Side-chain swaps in a minibinder against a RelE/ParE family toxin

The target was a type II toxin-antitoxin system RelE/ParE family toxin from Robertmurraya.

Target sequence: MEKILKQTEKKNKHLYSELIKKRQEIVNDPLIGTKLKGDLKEFRSLDFKFKGHELRICYAYYQEDNHVVFLYAGTRENFYDEVKRYVNR

Starting binder: DLSSYRAFMFTVPEGSRSAVYLAIYDEEIDRGDIFLQSSDGPSQIAPGISREEFERRTREKLREFLRSQ

A model of the two together, with the target as the first chain:
């Protein structure tokens, strides 16, 4: 049990580091992600791999202010539904 | 896939600078962790939290973020 918790903590720290790197990449080039459709038109997503998992990070780019707002990342096929759930409360 | 991650990343104010609030949940093992990347470096502000606590904190932080726009 303690070994599993320690491995899980380490895994999340590694994902944290990767997400911080991806954030910097997006800040440096906010147009790198693909525009989302429908209700999420102001948002973009960027796909990347982490330890064999395909992840997507969702962010908004406000071109007028050159401002990037990060919202969500995940491994699920239901990416759009999960983003909508958190946005549309 | 055998594991599923959910992560939330918000730019939050820290004085005259900003910090990154980053929350990660691993659904396969039901463990969440929240980090704050500040000018002083990373810190783990909520290690090993439940799904309920993770969702409560991230929803609250999202509401704060939306109000600040």
């Amino acid at each position: 049990m303690e070994k599993i918790l320690k491995q899980t903590e380490k895994k999340n720290k590694h994902l944290y580091s990767e997400l911080i790197k991806k954030r910097q990449e997006i800040v440096n080039d906010p147009l790198i992600g693909t525009k989302l459709k429908g209700d999420l038109k102001e948002f973009r997503s960027l796909d990347f791999k982490f330890k064999g998992h395909e992840l997507r990070i969702c962010y908004a780019y406000y071109q007028e202010d050159n401002h990037v707002v990060f919202l969500y990342a995940g491994t699920r096929e239901n990416f759009y539904d999960e983003v909508k759930r958190y946005v549309n409360r | 896939d055998l594991s599923s991650y959910r992560a939330f990343m918000f730019t939050v104010p820290e004085g005259s600078r900003s910090a990154v609030y980053l929350a990660i949940y691993d659904e396969e093992i039901d463990r969440g962790d929240i980090f704050l990347q500040s000018s002083d470096g990373p810190s783990q502000i909520a290690p090993g939290i439940s799904r309920e606590e993770f969702e409560r904190r991230t929803r609250e932080k999202l509401r704060e973020f939306l109000r600040s726009q």

All structures and effects on binding were computed, and none was tested experimentally.

The first mutant, R31Q, replaced a binder arginine lying against target Thr8 and Glu9. Benchmarked against the incumbent (the best design so far, here the starting one), it ranked lower for predicted binding. It could not be placed reliably on the target, so the cause remained unclear.

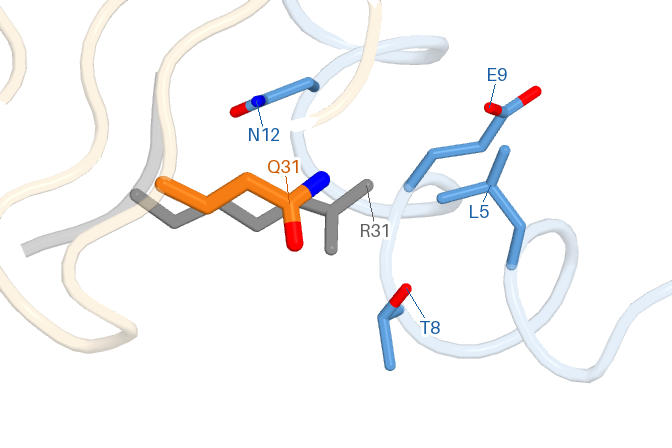
R31Q near target Leu5, Thr8, Glu9 and Asn12, with the old side chain gray, the new one orange and target residues blue. In every panel, a dashed line is a polar contact in that particular model; only those that persist from model to model count as bonds in the text.

T11D/L22I/Q44L changed three strand residues. Binder Thr11 had grazed target Arg23, Leu22 had rested on target Tyr16, Leu19 and Ile20, and Gln44 had brushed target Glu9 and Lys13. The mutant was expected to bind more avidly and became the incumbent. Asp11 formed a salt bridge with target Arg23, Ile22 kept two of leucine's partners, and Leu44 contributed little contact. The charge pair plausibly helped, although no swap was isolated.

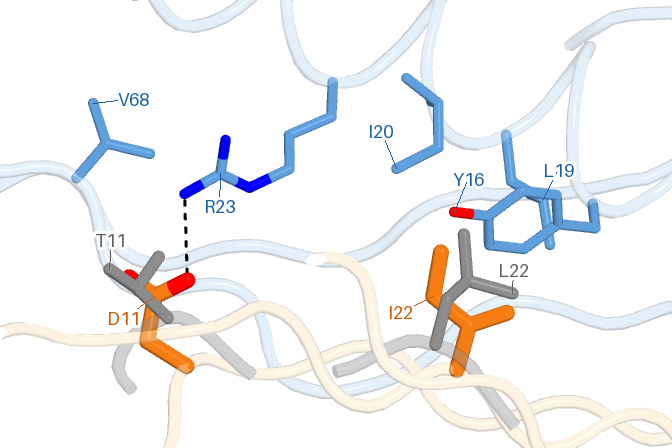
L22I and T11D with target Tyr16, Leu19, Ile20 and Arg23.

In D33Y/F35N/E55M, binder Asp33 had hydrogen-bonded to target Asn12, Phe35 had covered target Asn12, Lys13 and Tyr16, and Glu55 had lacked a steady partner. The swaps left the predicted hold far looser than the incumbent's. Tyr33 made packing contacts without the hydrogen bond, Asn35 retained only target Tyr16, and Met55 reached target Tyr86. The lost bond and aromatic surface may have outweighed the additions.

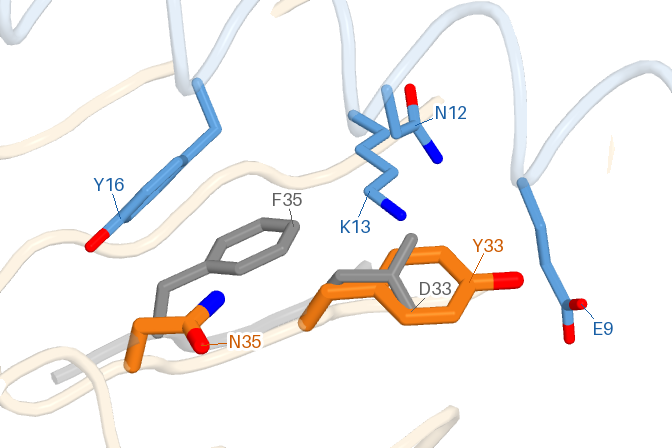
D33Y and F35N with target Glu9, Asn12, Lys13 and Tyr16.

R63Y altered a binder helix residue that had skimmed target Tyr86 and Arg89. The prediction was essentially no change in binding, and the incumbent stayed. The tyrosine settled against target Arg89, a contact apparently worth little.

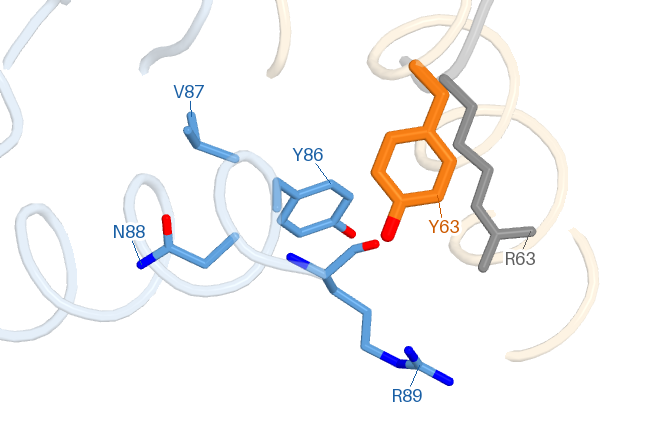
R63Y beside target Tyr86 and Arg89.

L2I/F8K/D11E/L66A involved binder Leu2, which had no steady contact, Phe8, set against target Tyr72 and Tyr86, Asp11, paired with target Arg23, and Leu66, on target Val87. It ranked below the incumbent for predicted binding. Lys8 lost target Tyr86, the longer Glu11 lost the salt bridge, and Ala66 touched target Arg89 instead. Backbone hydrogen bonds to target Leu71 and Thr75 also disappeared, though one to Ala73 appeared. Any of these losses could have contributed.

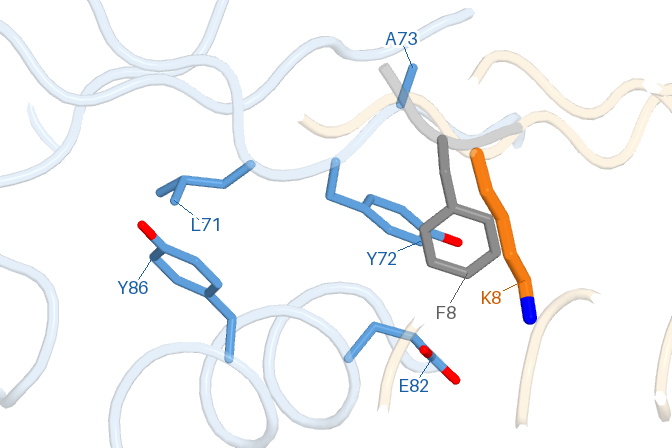
F8K with target Tyr72, Ala73 and Tyr86.

D26A/I29E replaced binder Asp26, salt-bridged to target Lys11, and the loop residue Ile29, which lay on target Thr8. The model indicated more avid binding, and this mutant became the incumbent. Ala26 only grazed target Asn12, while Glu29 kept the threonine contact and took over the lysine from binder Asp26 and Glu28. Position 29 may have offered the better placement for an acid.

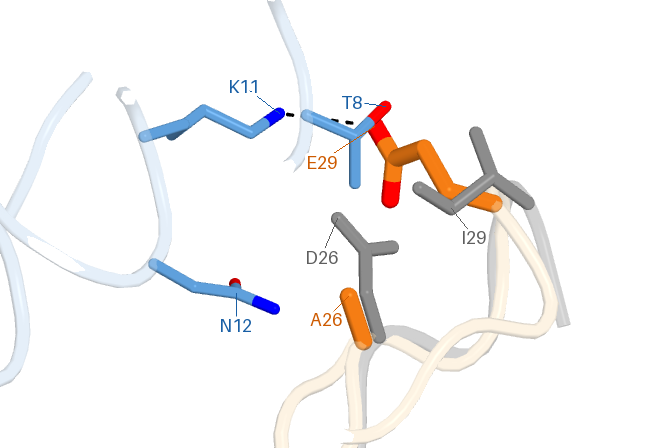
I29E and D26A with target Thr8, Lys11 and Asn12.

I22L/Q37F changed binder Ile22, then on target Tyr16, Leu19 and Ile20, and Gln37, which touched target Ile20 and hydrogen-bonded to target Tyr16. The modelled hold was far looser than the incumbent's. Both new residues kept the same neighbors, though Phe37 lacked the hydrogen bond. The contacts did not explain so large a drop.

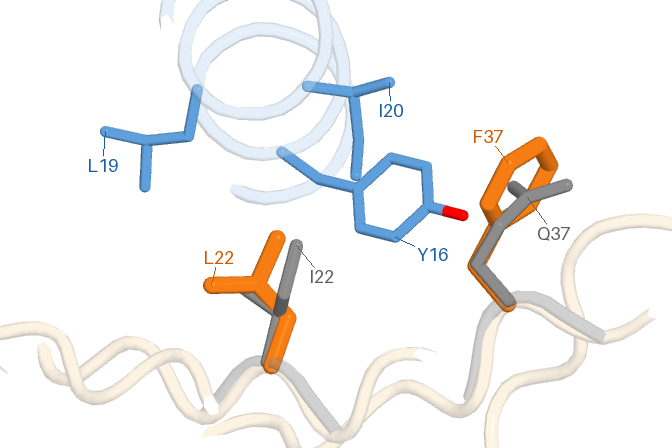
I22L and Q37F against target Tyr16, Leu19 and Ile20.

R6K replaced a binder arginine near the like-charged target Arg85. No appreciable change in binding was predicted, and the swap was not kept. Lys6 met target Tyr72 and formed a salt bridge with target Glu82, but remained near the arginine. Either basic side chain seemed acceptable in this patch of mixed charge.

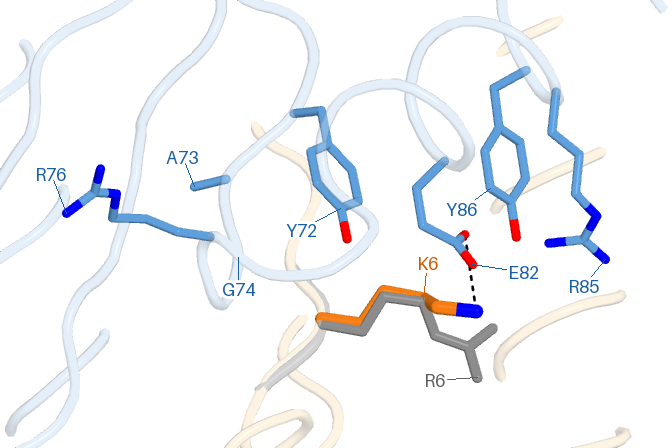
R6K with target Tyr72, Glu82 and Arg85.

Q37L changed only the binder glutamine that contacted target Tyr16 and Ile20. It ranked about level with the incumbent for predicted binding and was not retained. Leu37 touched only target Ile20, suggesting that the hydrogen bond was dispensable and that I22L/Q37F had suffered from the bulky ring, the leucine at 22, or both.

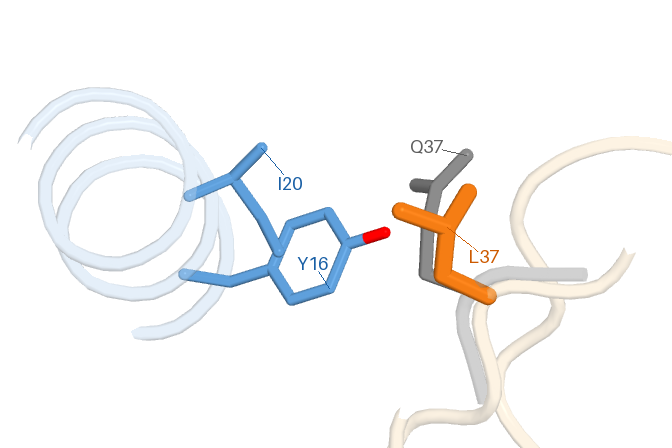
Q37L beside target Tyr16 and Ile20.

D11T/I22L/D33S replaced binder residues engaging, respectively, target Arg23, the Tyr16/Leu19/Ile20 patch and Asn12. The mutant was expected to bind far less avidly than the incumbent. Leu22 and Ser33 preserved their predecessors' contacts, whereas Thr11 had no steady partner. The missing salt bridge was the clearest suspect, although I22L had now appeared in two large predicted declines.

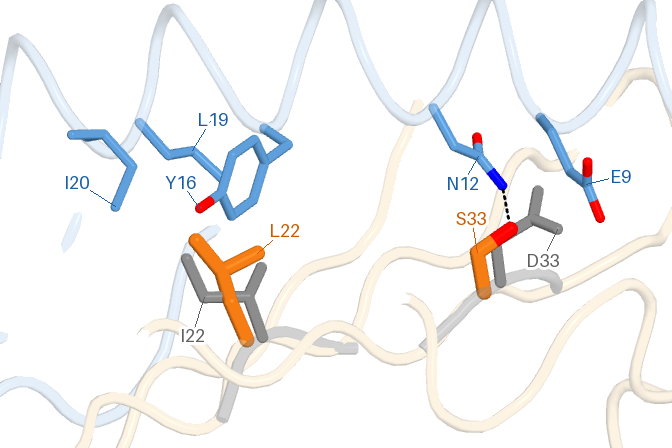
I22L and D33S with target Asn12, Tyr16, Leu19 and Ile20.

In A7W/D33N/Q37Y, binder Ala7 had lain against target Ala73, their backbones hydrogen-bonded, while Asp33 and Gln37 had bonded to target Asn12 and Tyr16. The swaps left the predicted hold far looser, and no dependable complex emerged. Tryptophan may have been too large for the strand pairing, but the other swaps could not be excluded.

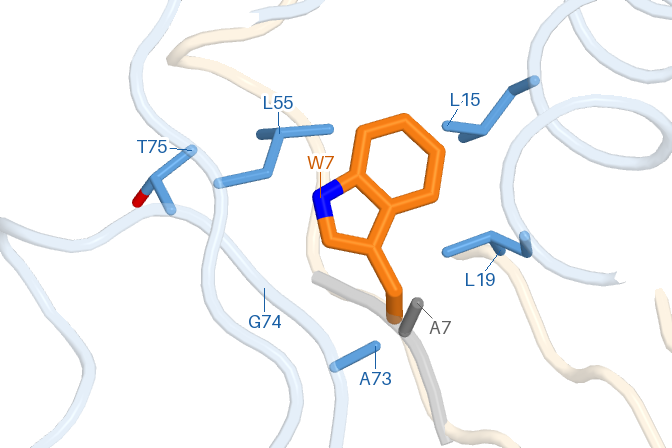
A7W among target Leu15, Leu19, Leu55 and Ala73.

F35H replaced the binder ring covering target Asn12, Lys13 and Tyr16. The prediction was a worse binder than the incumbent. His35 retained only the tyrosine contact, as Asn35 had, suggesting that a smaller, more polar side chain covered this helix face inadequately.

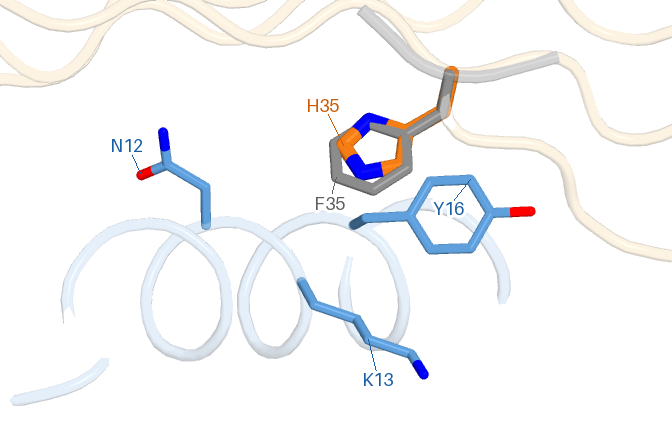
F35H with target Asn12, Lys13 and Tyr16.

D11T/A19Y/I22L/D33S combined the earlier swaps opposite target Arg23, Tyr16 and Asn12 with one at binder Ala19, which had no steady contact. It ranked far below the incumbent for predicted binding. Tyr19 found no partner, and Thr11 only brushed target Arg23. The added ring apparently did nothing to offset the other swaps.

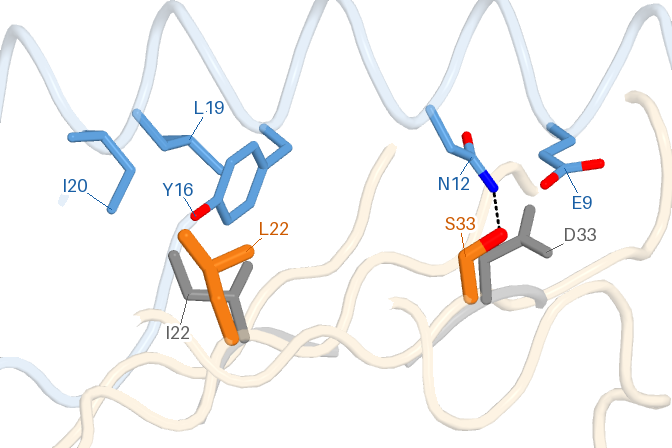
I22L and D33S beside target Glu9, Asn12, Tyr16 and Ile20.

L66R changed a residue near the binder's C-terminus that by then only skimmed target Tyr86 and Arg89. The mutant was expected to bind more avidly and became the incumbent. Arg66 lay against target Val87 and hydrogen-bonded to the backbone of target Tyr86, Val87 and Arg89. Its guanidinium group probably satisfied carbonyls exposed at the end of that helix, which leucine could not do.

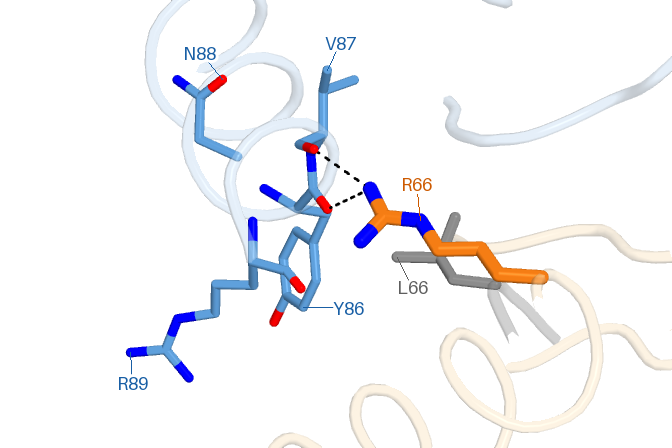
L66R with target Tyr86, Val87, Asn88 and Arg89.

Y5I/I22Y/E27T/L62A included binder Tyr5, which had nestled among target Leu15, Phe50, His53 and Leu55 and hydrogen-bonded to target Lys11. Binder Ile22 had occupied the Tyr16 patch of the target, Leu62 had touched target Tyr86, and Glu27 had been free. The predicted hold was looser than the incumbent's. Ile5 lost target Phe50 and Lys11, while the other positions kept their contact patterns. Poorer filling around position 5 was a plausible cause.

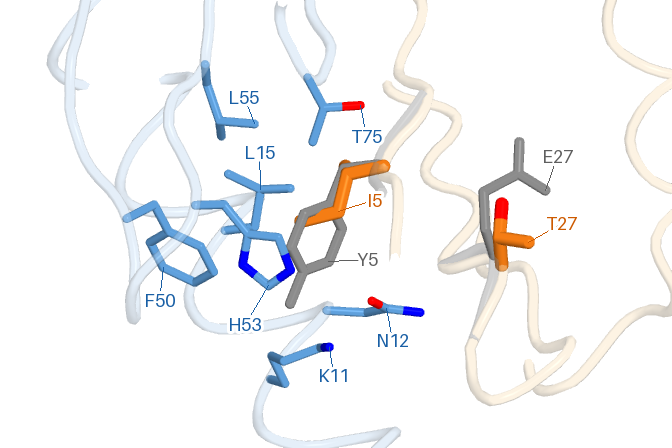
Y5I and E27T with target Lys11, Leu15, Phe50, His53 and Leu55.

M9R/L62I replaced binder Met9, which contacted target Leu19, Arg23 and Phe70 and paired with the backbone of target Leu71, and binder Leu62, on target Tyr86. The prediction was a far worse binder, with no trustworthy placement. A positive charge in a largely hydrophobic site beside target Arg23 was the likelier, though unisolated, cause.

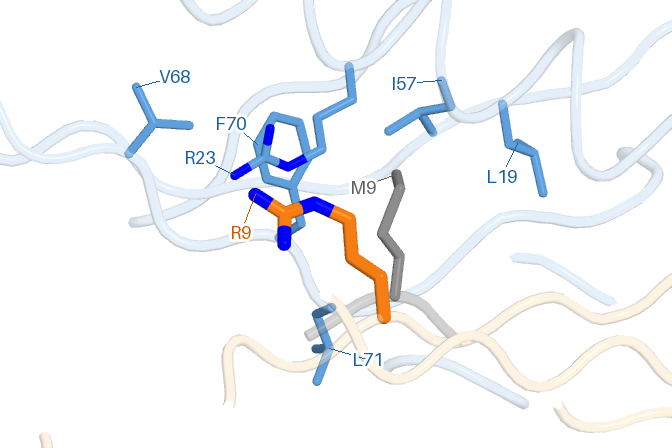
M9R, overlaid on the incumbent's pose, with target Leu19, Arg23, Ile57 and Phe70.

M9V/R31Q/D33S/P42D changed the same methionine along with binder Arg31, then salt-bridged to target Glu9, Asp33, bonded to target Asn12, and Pro42, resting on target Tyr16. It ranked above the incumbent for predicted binding and replaced it. Val9 kept target Phe70 and the backbone pairing. Gln31 and Ser33 both hydrogen-bonded to target Glu9 while preserving their bonds to target Leu5 and Asn12, and Asp42 bonded to target Tyr16. R31Q alone had lowered predicted binding, so context probably mattered: removing the acid at 33 may have made a neighboring positive charge unnecessary.

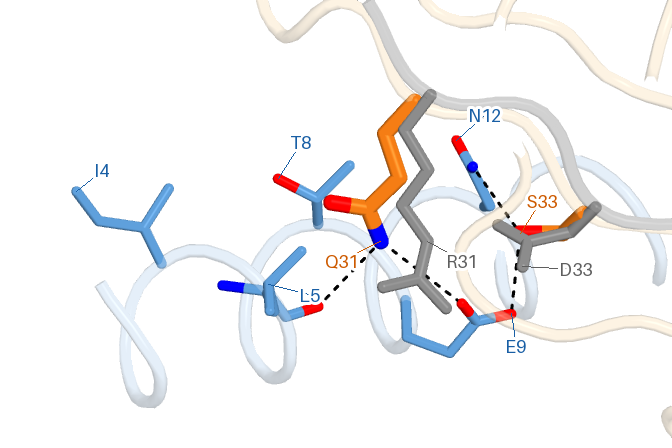
R31Q and D33S with target Leu5, Thr8, Glu9 and Asn12.

This mutant was the best overall, and its predicted binding far exceeded that of the starting design. It carried T11D/L22I/Q44L, D26A/I29E, L66R and M9V/R31Q/D33S/P42D.

Final binder: DLSSYRAFVFDVPEGSRSAVYIAIYAEEEDQGSIFLQSSDGDSLIAPGISREEFERRTREKLREFRRSQ

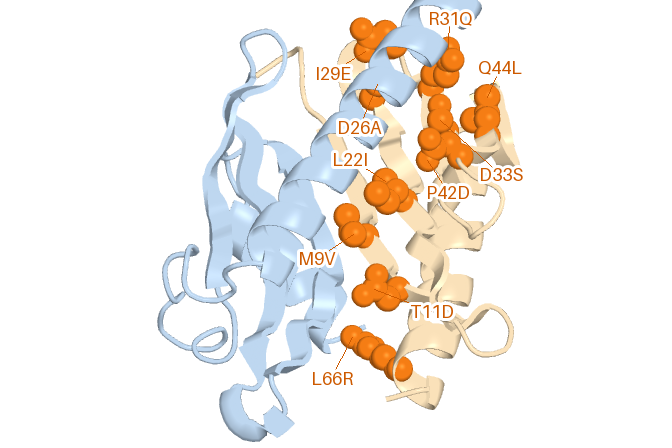
The final complex, with the target pale blue, the binder pale orange and side chains differing from the start as orange spheres.

The predictions favored a binder whose first strand paired with the target backbone from Leu71 to Thr75, with aromatic residues at binder positions 5 and 8, a small one at 7 and a hydrophobic one at 9. Against the target's Tyr16 helix face, they favored isoleucine at 22 and phenylalanine at 35. The preferred polar contacts were binder Asp11 opposite target Arg23, an acid at 29 near target Thr8 and Lys11, Gln31 and Ser33 together at target Glu9 and Asn12, Asp42 at target Tyr16, and Arg66 at the target's C-terminal backbone.

Only the preferences at binder positions 35 and 66 were established by single swaps; the rest were inferred from combinations. The predictions argued against large rings at 7, 33 or 37, arginine at 9, a return to leucine at 22, smaller polar residues at 35, losing Asp11, and R31Q on its own. Positions 6 and 63 tolerated the swaps tried, and 37 accepted leucine, without predicted gain.